# Side-chain substitutions in an 80-residue minibinder against TonB from Halomonas

The binder covers a surface of the energy transducer TonB built around a strand near its C-terminal end, flanked by loops and short helical stretches. Arginines are plentiful there, with a few acidic residues and several exposed nonpolar and aromatic side chains between them. The structures and binding effects described here were all computed, and none was measured.

Target sequence, TonB from Halomonas (possibly one domain of it): MHMNSSMNRLAFSFYSLVVFSLAACSTSPKAVPVEPVPDISRLGTQCNTLDPLRRVLPKYPPSAVNANQEGWSVARVFIGSEGGRPERVEIIRSSPPEIFGPPTAAAISQWEFRPIPGGGECYLEMRYRLWKR

Starting binder sequence: MSEYSEEERRILERARRAFERDLRRRYERARRRGLLEEALRGPIALPTVNIPGVSPEGRDRILDRLRREIFREIEREARR

The predicted pose of the binder on its target:
């Protein structure tokens, strides 16, 4: 009852290599359904009505391109009284979840807003479209 | 669809101008980096805006049409 240590290590290593090879064959991603486009007009002020001084478009995630995945993200943007870059960007809803929030927040964090007495907030929806000419 | 209010017209025109500026800035940046052709064919993320009297689906169709029109203008300008 003393051979288990050597046999276990060899079998474990060989098994790990085989499992890794098989997993690589089956990992093609597929697009998931996208929830209907929300109507954000009931949430509050829309960011375009504040006439931002500078807007930056998000980078489309490469993995979403490869999966033929479209979607959207809704953000709430908090703007200080002096304007400029947002004080905070909150992703309040996205479809699919966890895909389009991060690039949306990264882009909006680079926007420039006009001063707003007392500060303010606004809402926007970012739509991610696979462009086909 | 009948007449928009003066405020609604102002909102729509501001949104259209901002949308055009966004796309032109993106393509100008891509041109300076030698990546214009890739950017013109590539996927895109666009801010939307509520358009009075238009459903979300109708809004998407309108914005897609505007995007195509702006793309064609930029392509023509780029061909000089």
């Amino acid at each position: 009852m003393h051979m288990n240590s050597s046999m276990n290590r060899l079998a474990f290593s060989f098994y790990s290599l085989v499992v890794f090879s098989l997993a690589a064959c089956s990992t093609s991603p597929k697009a998931v359904p996208v929830e209907p486009v929300p109507d954000i007009s009931r949430l509050g002020t829309q960011c375009n009505t504040l006439d931002p001084l500078r807007r930056v478009l998000p980078k489309y995630p490469p993995s979403a391109v490869n999966a033929n995945q479209e979607g959207w993200s809704v953000a709430r943007v908090f703007i200080g009284s002096e304007g400029g870059r947002p004080e905070r960007v909150e992703i309040i809803r996205s479809s699919p979840p966890e895909i389009f929030g991060p690039p949306t927040a990264a882009a909006i964090s680079q926007w420039e807003f006009r001063p707003i007495p007392g500060g303010g907030e606004c809402y926007l929806e970012m739509r991610y479209r696979l462009w086909k000419r | 669809m009948s007449e928009y209010s003066e405020e609604e017209r102002r909102i729509l025109e501001r949104a259209r101008r901002a949308f055009e500026r966004d796309l032109r800035r993106r393509y100008e940046r891509a041109r300076r980096r030698g990546l214009l052709e890739e950017a013109l064919r590539g996927p895109i993320a666009l801010p939307t805006v509520n358009i009075p009297g238009v459903s979300p689906e109708g809004r998407d169709r309108i914005l897609d049409r505007l995007r195509r029109e702006i793309f064609r203008e930029i392509e023509r300008e780029a061909r000089r």

In the starting model, binder residues 44 to 48 formed a strand and adjoining loop that paired, backbone to backbone, with target residues 125 to 129. Helix 1 lay over target residues 49 to 57, and helix 3 placed Arg59, Asp60, Asp64 and Glu75 opposite target residues of opposite charge. Each variant below was compared with the working design, the best found up to that point.

## 1. Arg14 to Glu

Arg14, on helix 1 of the binder, packed against target Asp51. The substitution reversed its charge. The variant was predicted to be tolerated, ranking about level with the working design, which was kept. Glu14 made no lasting contact with the target. The old contact with Asp51 probably contributed little.

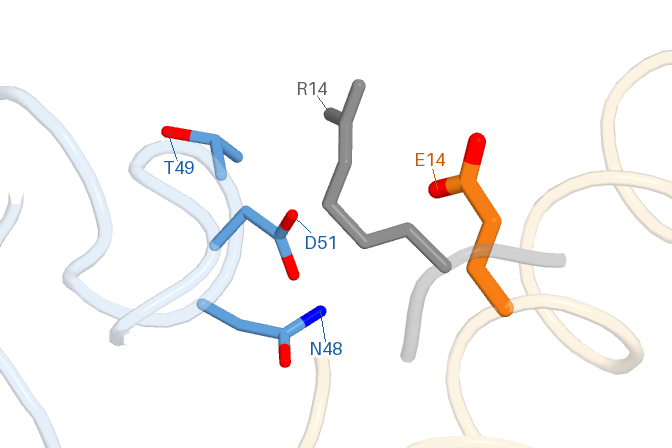
Close-up of Arg14 to Glu, with the old side chain in gray, the new one in orange and target residues Asn48, Thr49 and Asp51 in blue. Here and below, any dashes link polar atoms that lie close in one sampled model; a bond that most other predictions lack is treated as absent in the text.

## 2. Gly42 to Ala and Ala45 to Lys

Gly42, in the loop before the binder's strand, only grazed target Trp131. Ala45, on the strand, packed against target Pro58 and Tyr128. With both substitutions, the modelled interaction became far weaker, and the working design stayed as it was. The model gave no dependable placement of this variant, so its contacts cannot be read. A long, charged lysine may suit the nonpolar surroundings of position 45 poorly, but the two changes were not separated.

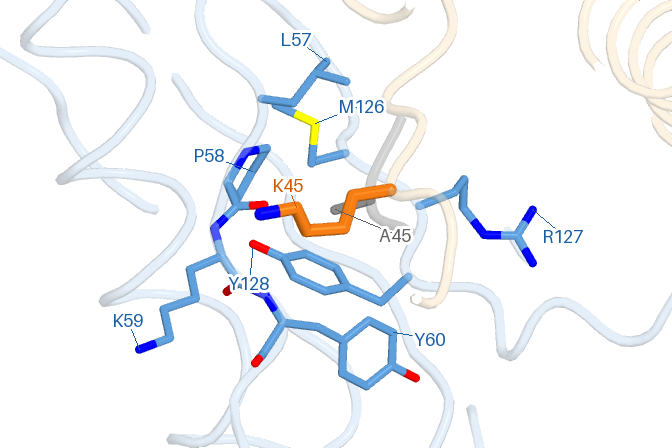
Close-up of Ala45 to Lys, with the variant laid onto the earlier design's pose, near target residues Leu57, Pro58, Lys59, Tyr60, Met126, Arg127 and Tyr128.

## 3. Ala18 to Trp

Ala18, on helix 1, made only slight contact with target Arg55. The substitution put the largest natural side chain in its place. The variant came out behind in the prediction and was not carried forward. Trp18 did pack against target Asn48, Pro52 and Arg55, but binder Thr48 lost its side-chain hydrogen bond to the backbone of Glu125. The bulk of tryptophan may have cost more than its new contacts returned.

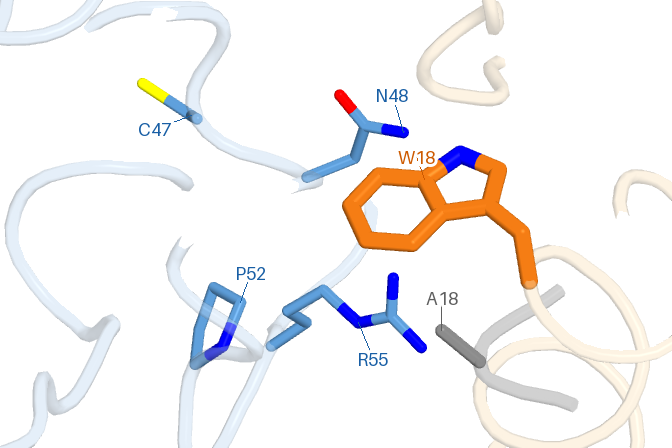
Close-up of Ala18 to Trp, with target residues Cys47, Asn48, Pro52 and Arg55.

## 4. Ala15 to Lys

Ala15, one helical turn before Ala18, lightly touched target Asn48. Lysine added length and a positive charge. This was predicted to be strongly damaging, and the working design was unchanged. Lys15 touched Asn48 as lightly as alanine had, so the contacts do not explain the size of the loss.

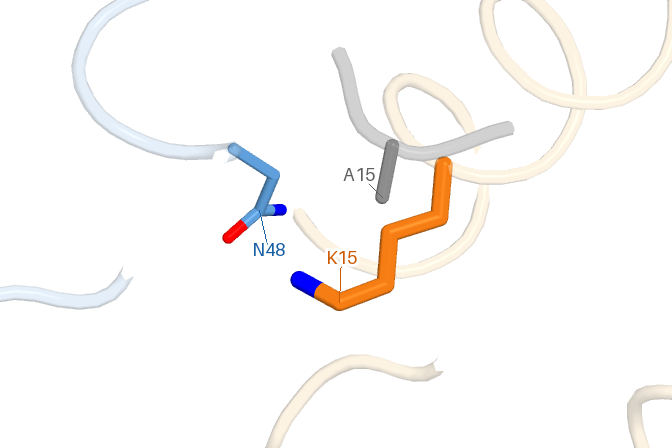
Close-up of Ala15 to Lys, with target residue Asn48.

## 5. Arg41 to Trp and Leu46 to Glu

Arg41, on the short helix 2, lay at the margin of target Trp131 and Arg133. Leu46, on the strand, packed against target Leu57 while its backbone paired with Arg127. The double variant ranked about the same as the working design and did not replace it. Trp41 packed against Trp131 and Arg133, and Arg14 gained a contact with Thr49. Glu46 kept the backbone pairing but lost Leu57. Gains and losses may have offset each other, though the pair cannot be untangled.

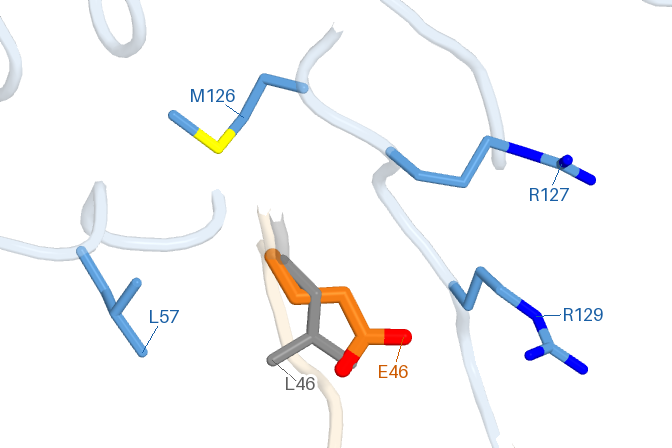
Close-up of Leu46 to Glu, with target residues Leu57, Met126, Arg127 and Arg129.

## 6. Leu46 to Met and Phe71 to Leu

Leu46 again began with its packing on target Leu57 and its backbone bond to Arg127. Phe71, on helix 3, had no lasting contact with the target. The predicted effect of the two substitutions was close to nil, and neither was adopted. Met46 retained the backbone bond without the Leu57 packing, and Leu71 touched nothing steadily. Both changes swapped one nonpolar side chain for another, which may be why so little shifted.

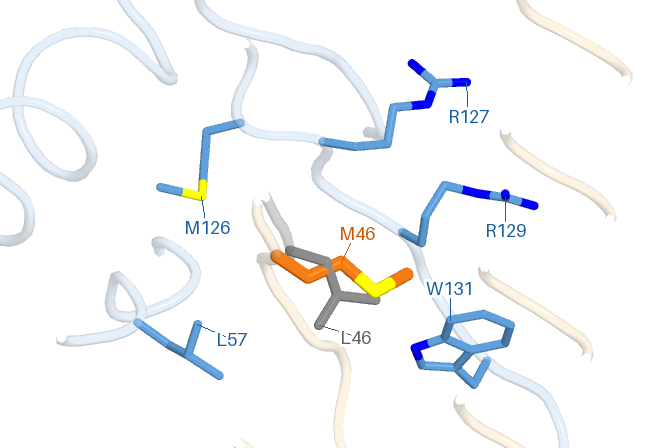
Close-up of Leu46 to Met, with target residues Leu57, Met126, Arg127, Arg129 and Trp131.

## 7. Ile11 to Phe

Ile11, near the start of helix 1, packed against target Thr49. Phenylalanine is larger and aromatic. The variant ranked lower, and isoleucine was retained. Phe11 had no lasting target contact. Elsewhere, the backbone of Thr48 bonded to target Asn48 and binder Asn50 bonded to Asp39, but Pro47 left Arg55 and the Thr48 side chain lost its bond to the Glu125 backbone. The larger ring probably did not fit where isoleucine had.

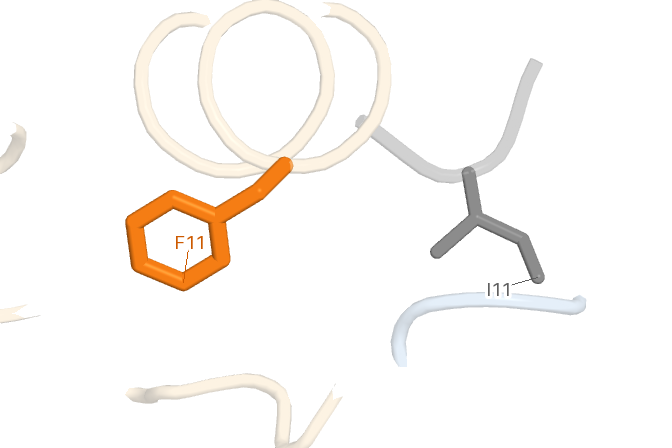
Close-up of Ile11 to Phe, with the old binder laid onto the new pose and no target residue close enough to be drawn.

## 8. Asp22 to Glu and Gly42 to Asp

Asp22, on helix 1, formed a salt bridge with target Arg55 and also packed against Leu57. Gly42 grazed Trp131. Together, the substitutions gave a weaker modelled interaction, and the working design stood. Glu22 lost its contacts despite carrying the same charge, while Asp42 still only skimmed Trp131. Pro47 also lost Arg55, although the Thr48 backbone gained a bond to Asn48. The missing salt bridge is a plausible cause, but the change at position 42 may have contributed.

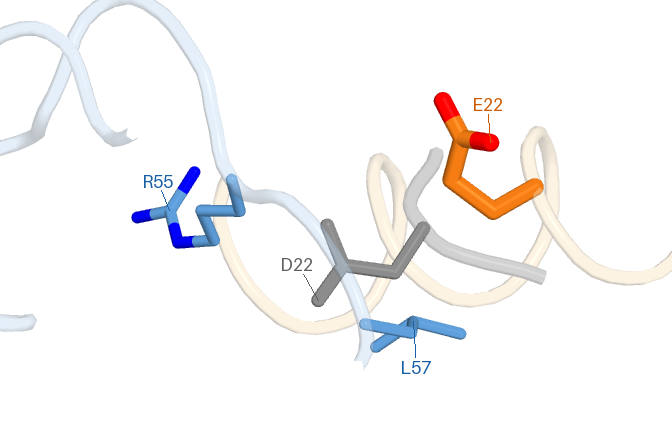
Close-up of Asp22 to Glu, with target residues Arg55 and Leu57.

## 9. Thr48 to Leu and Phe71 to Glu

Thr48, just after the strand, bonded to target Glu125 through its backbone and to the Glu125 backbone through its side chain, and it packed against Arg127. Phe71 had no steady target contact. The double variant came out ahead in the prediction, so both substitutions entered the working design. Leu48 kept the backbone pairing and packed against Glu125 and Arg127, but could not replace the side-chain hydrogen bond. Glu71 showed no lasting contact. A negative charge near the arginine-rich strand may have helped, but this comparison cannot assign the gain.

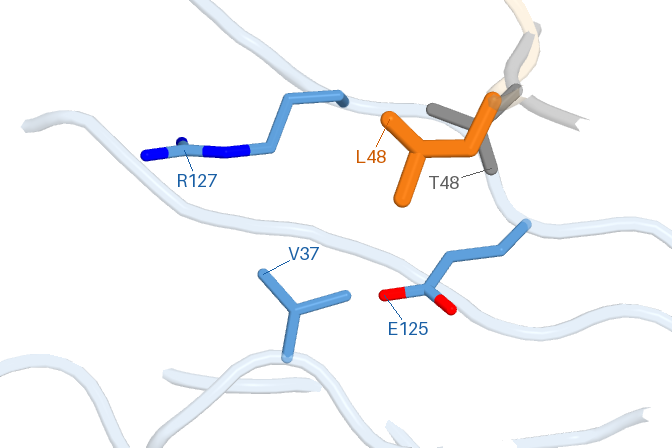
Close-up of Thr48 to Leu, with target residues Val37, Glu125 and Arg127.

## 10. Arg59 to His

In the new working design, Arg59 on helix 3 packed against target Asp39 and formed a salt bridge with it. Histidine is shorter and mostly uncharged at neutral pH. The variant ranked far lower, and arginine stayed. His59 had no steady target contact, and Pro47 lost its packing on Trp111. Loss of the positive charge opposite Asp39 is the likely reason.

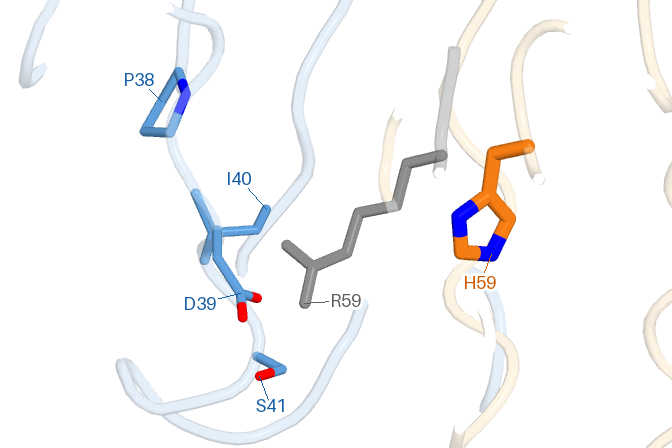
Close-up of Arg59 to His, with target residues Pro38, Asp39, Ile40 and Ser41.

## 11. Glu71 to Ala

Glu71, introduced two variants earlier, still had no steady target contact. Alanine removed its charge and most of its length. The substitution was predicted to be damaging, and Glu71 was kept. Ala71 also touched nothing steadily; Asp60 gained packing on Arg129, while Asn50 lost a hydrogen bond to Gln46. The glutamate's negative charge may act over a distance on nearby target arginines.

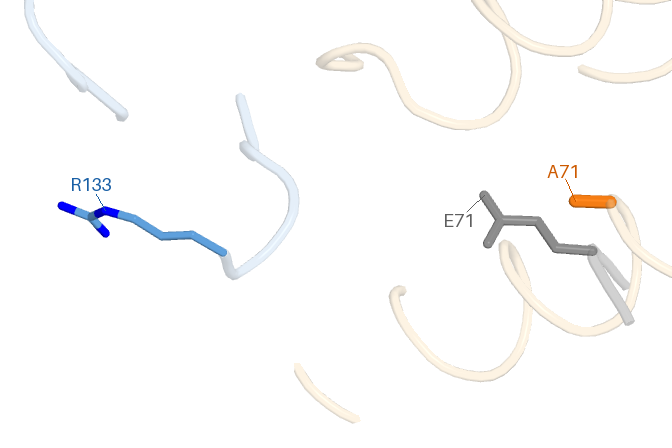
Close-up of Glu71 to Ala, with target residue Arg133.

## 12. Leu46 to Ala and Pro56 to Arg

Leu46 packed against target Leu57 and paired with Arg127, while Pro56, at the start of helix 3, packed against Val37. The combined variant fell behind in the prediction and was dropped. Ala46 kept only the backbone bond. Arg56 packed against Pro36 and Val37 but came close to Arg127, which has the same charge. Asp60 gained Arg129, and Ala45 lost Met126. Repulsion between the arginines may have contributed, alongside the lost leucine packing.

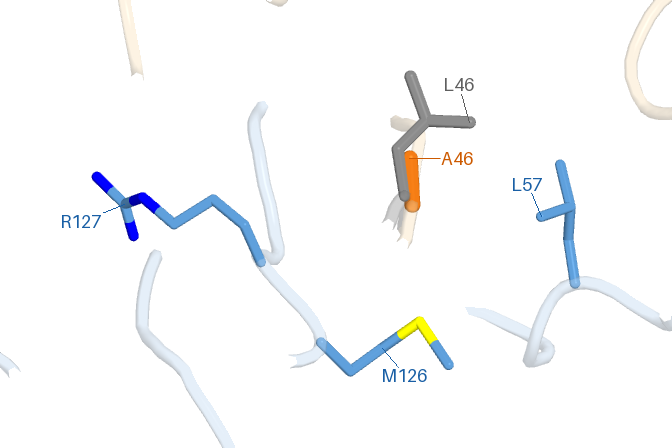
Close-up of Leu46 to Ala, with target residues Leu57, Met126 and Arg127.

## 13. Pro47 to Asn

Pro47, on the strand, packed against target Trp111 and Met126. Asparagine made the position polar. The modelled interaction became far weaker, and proline remained. Asn47 bonded to Asn48 and to the Glu125 backbone and still packed on Met126, but lost Trp111. Leu46 lost Leu57, and Leu48 lost both its backbone bond and its packing with Glu125. Val49 gained Asn48, while Arg59 came near Arg127. A polar side chain probably suits this nonpolar, aromatic patch poorly.

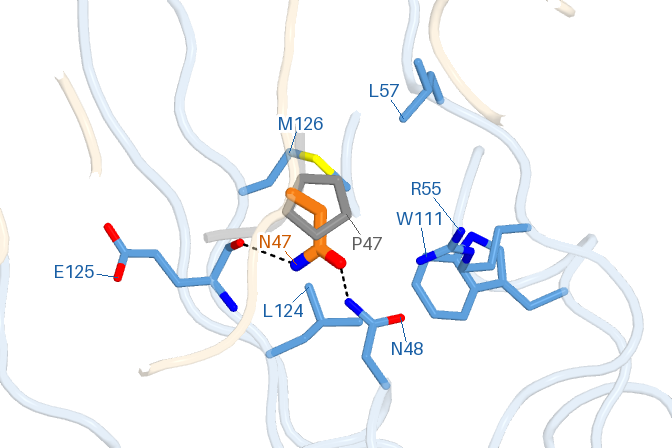
Close-up of Pro47 to Asn, with target residues Asn48, Arg55, Leu57, Trp111, Leu124, Glu125 and Met126.

## 14. Arg21 to Asn and Pro47 to Leu

Arg21, on helix 1, formed a salt bridge with target Asp51, and Pro47 packed against Trp111 and Met126. This pair was predicted to be severely damaging and left the working design untouched. Asn21 had no steady contact. Leu47 reached Asn48, Trp111, Leu124 and Met126, yet Ala45 lost Met126, Leu46 lost Leu57 and Leu63 lost Arg127; Pro56 gained Asp39. Losing the charge pair with Asp51 may explain part of the result, but the two substitutions cannot be separated.

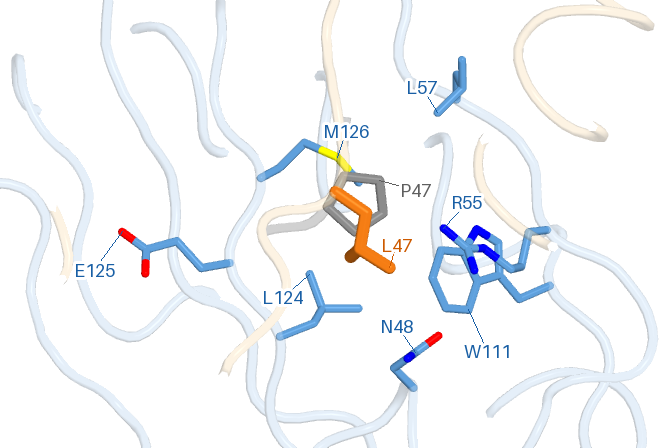
Close-up of Pro47 to Leu, with target residues Asn48, Arg55, Leu57, Trp111, Leu124, Glu125 and Met126.

## 15. Ala18 to Glu

Ala18 still made only slight contact with target Arg55. Glutamate offered that arginine an opposite charge. The variant nevertheless ranked far below the working design, and alanine was kept. Glu18 did pack against Arg55 and form a salt bridge with it, so the contacts do not account for the loss. A side chain larger than alanine may simply be unwelcome here.

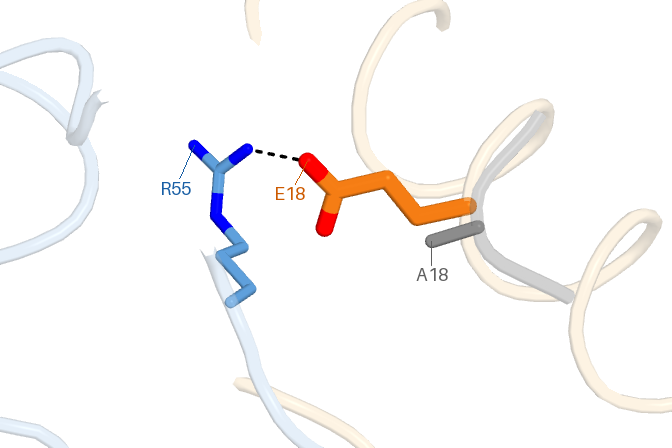
Close-up of Ala18 to Glu, with the old binder laid onto the new pose and target residue Arg55 drawn.

## 16. Leu48 to Thr

Leu48 paired with target Glu125 through its backbone and packed against Glu125 and Arg127. This substitution restored the starting residue while leaving Glu71 in place. It was predicted to be advantageous, and Thr48 joined the working design. Its side chain again bonded to the Glu125 backbone, with the backbone pairing and Glu125 packing preserved. Val49 gained Asn48, and Asn50 bonded to Gln46 through its backbone instead of its side chain; Leu63 lost Arg127. The recovered polar contact probably outweighed the lost nonpolar one.

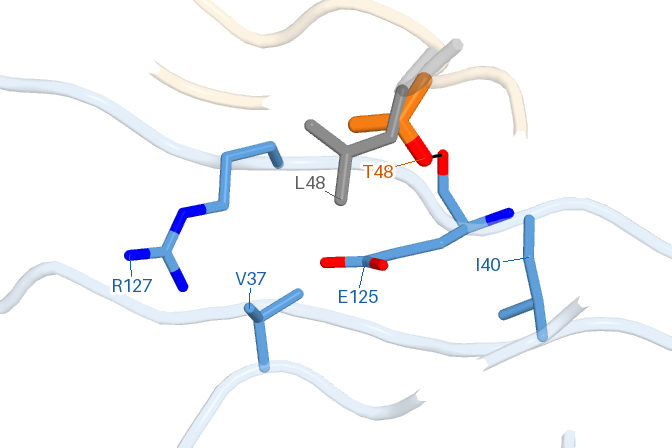
Close-up of Leu48 to Thr, with target residues Val37, Ile40, Glu125 and Arg127.

## The final design

The last working design was the best overall and ranked far above the start in the prediction. With Thr48 restored, it differed from the start only by Phe71 to Glu, so that substitution alone accounts for the predicted gain. In the final model, Glu71 formed a salt bridge with target Arg133.

Final binder sequence: MSEYSEEERRILERARRAFERDLRRRYERARRRGLLEEALRGPIALPTVNIPGVSPEGRDRILDRLRREIEREIEREARR

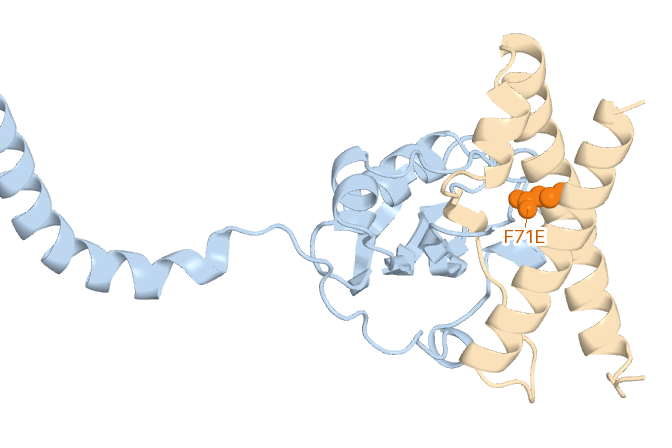
The whole final complex, with the target in pale blue, the binder in pale orange and the side chains that differ from the start shown as orange spheres.

## What this target wants from a binder

The predictions favor a binder strand, residues 44 to 48, paired with target residues 125 to 129. Position 47 favors proline against Trp111 and Met126: asparagine was strongly unfavorable alone, and leucine was too, though only alongside the loss of Arg21. Threonine is preferred over leucine at 48, where its side chain can bond to the Glu125 backbone. Position 46 looks more forgiving, since its backbone bond survived every change, but it was never varied alone. Lysine at 45 is a doubtful choice, again from a paired test.

Around the strand, charge should complement the target. Glutamate at 71 is favored near Arg133, and arginine at 59 opposite acidic Asp39 or Glu125. Aspartate at 22 facing Arg55 and arginine at 21 facing Asp51 appear useful, though neither was tested alone. Asp60 and Asp64 face Arg127 and Arg129 in the final model but were never varied. Charge mattered little at position 14.

On helix 1, the predictions favor alanine at 15 and 18 and isoleucine rather than phenylalanine at 11. Larger side chains at 18 lost ground even when they gained contacts, so a new contact, or even a new salt bridge, is not by itself a sign of a better design.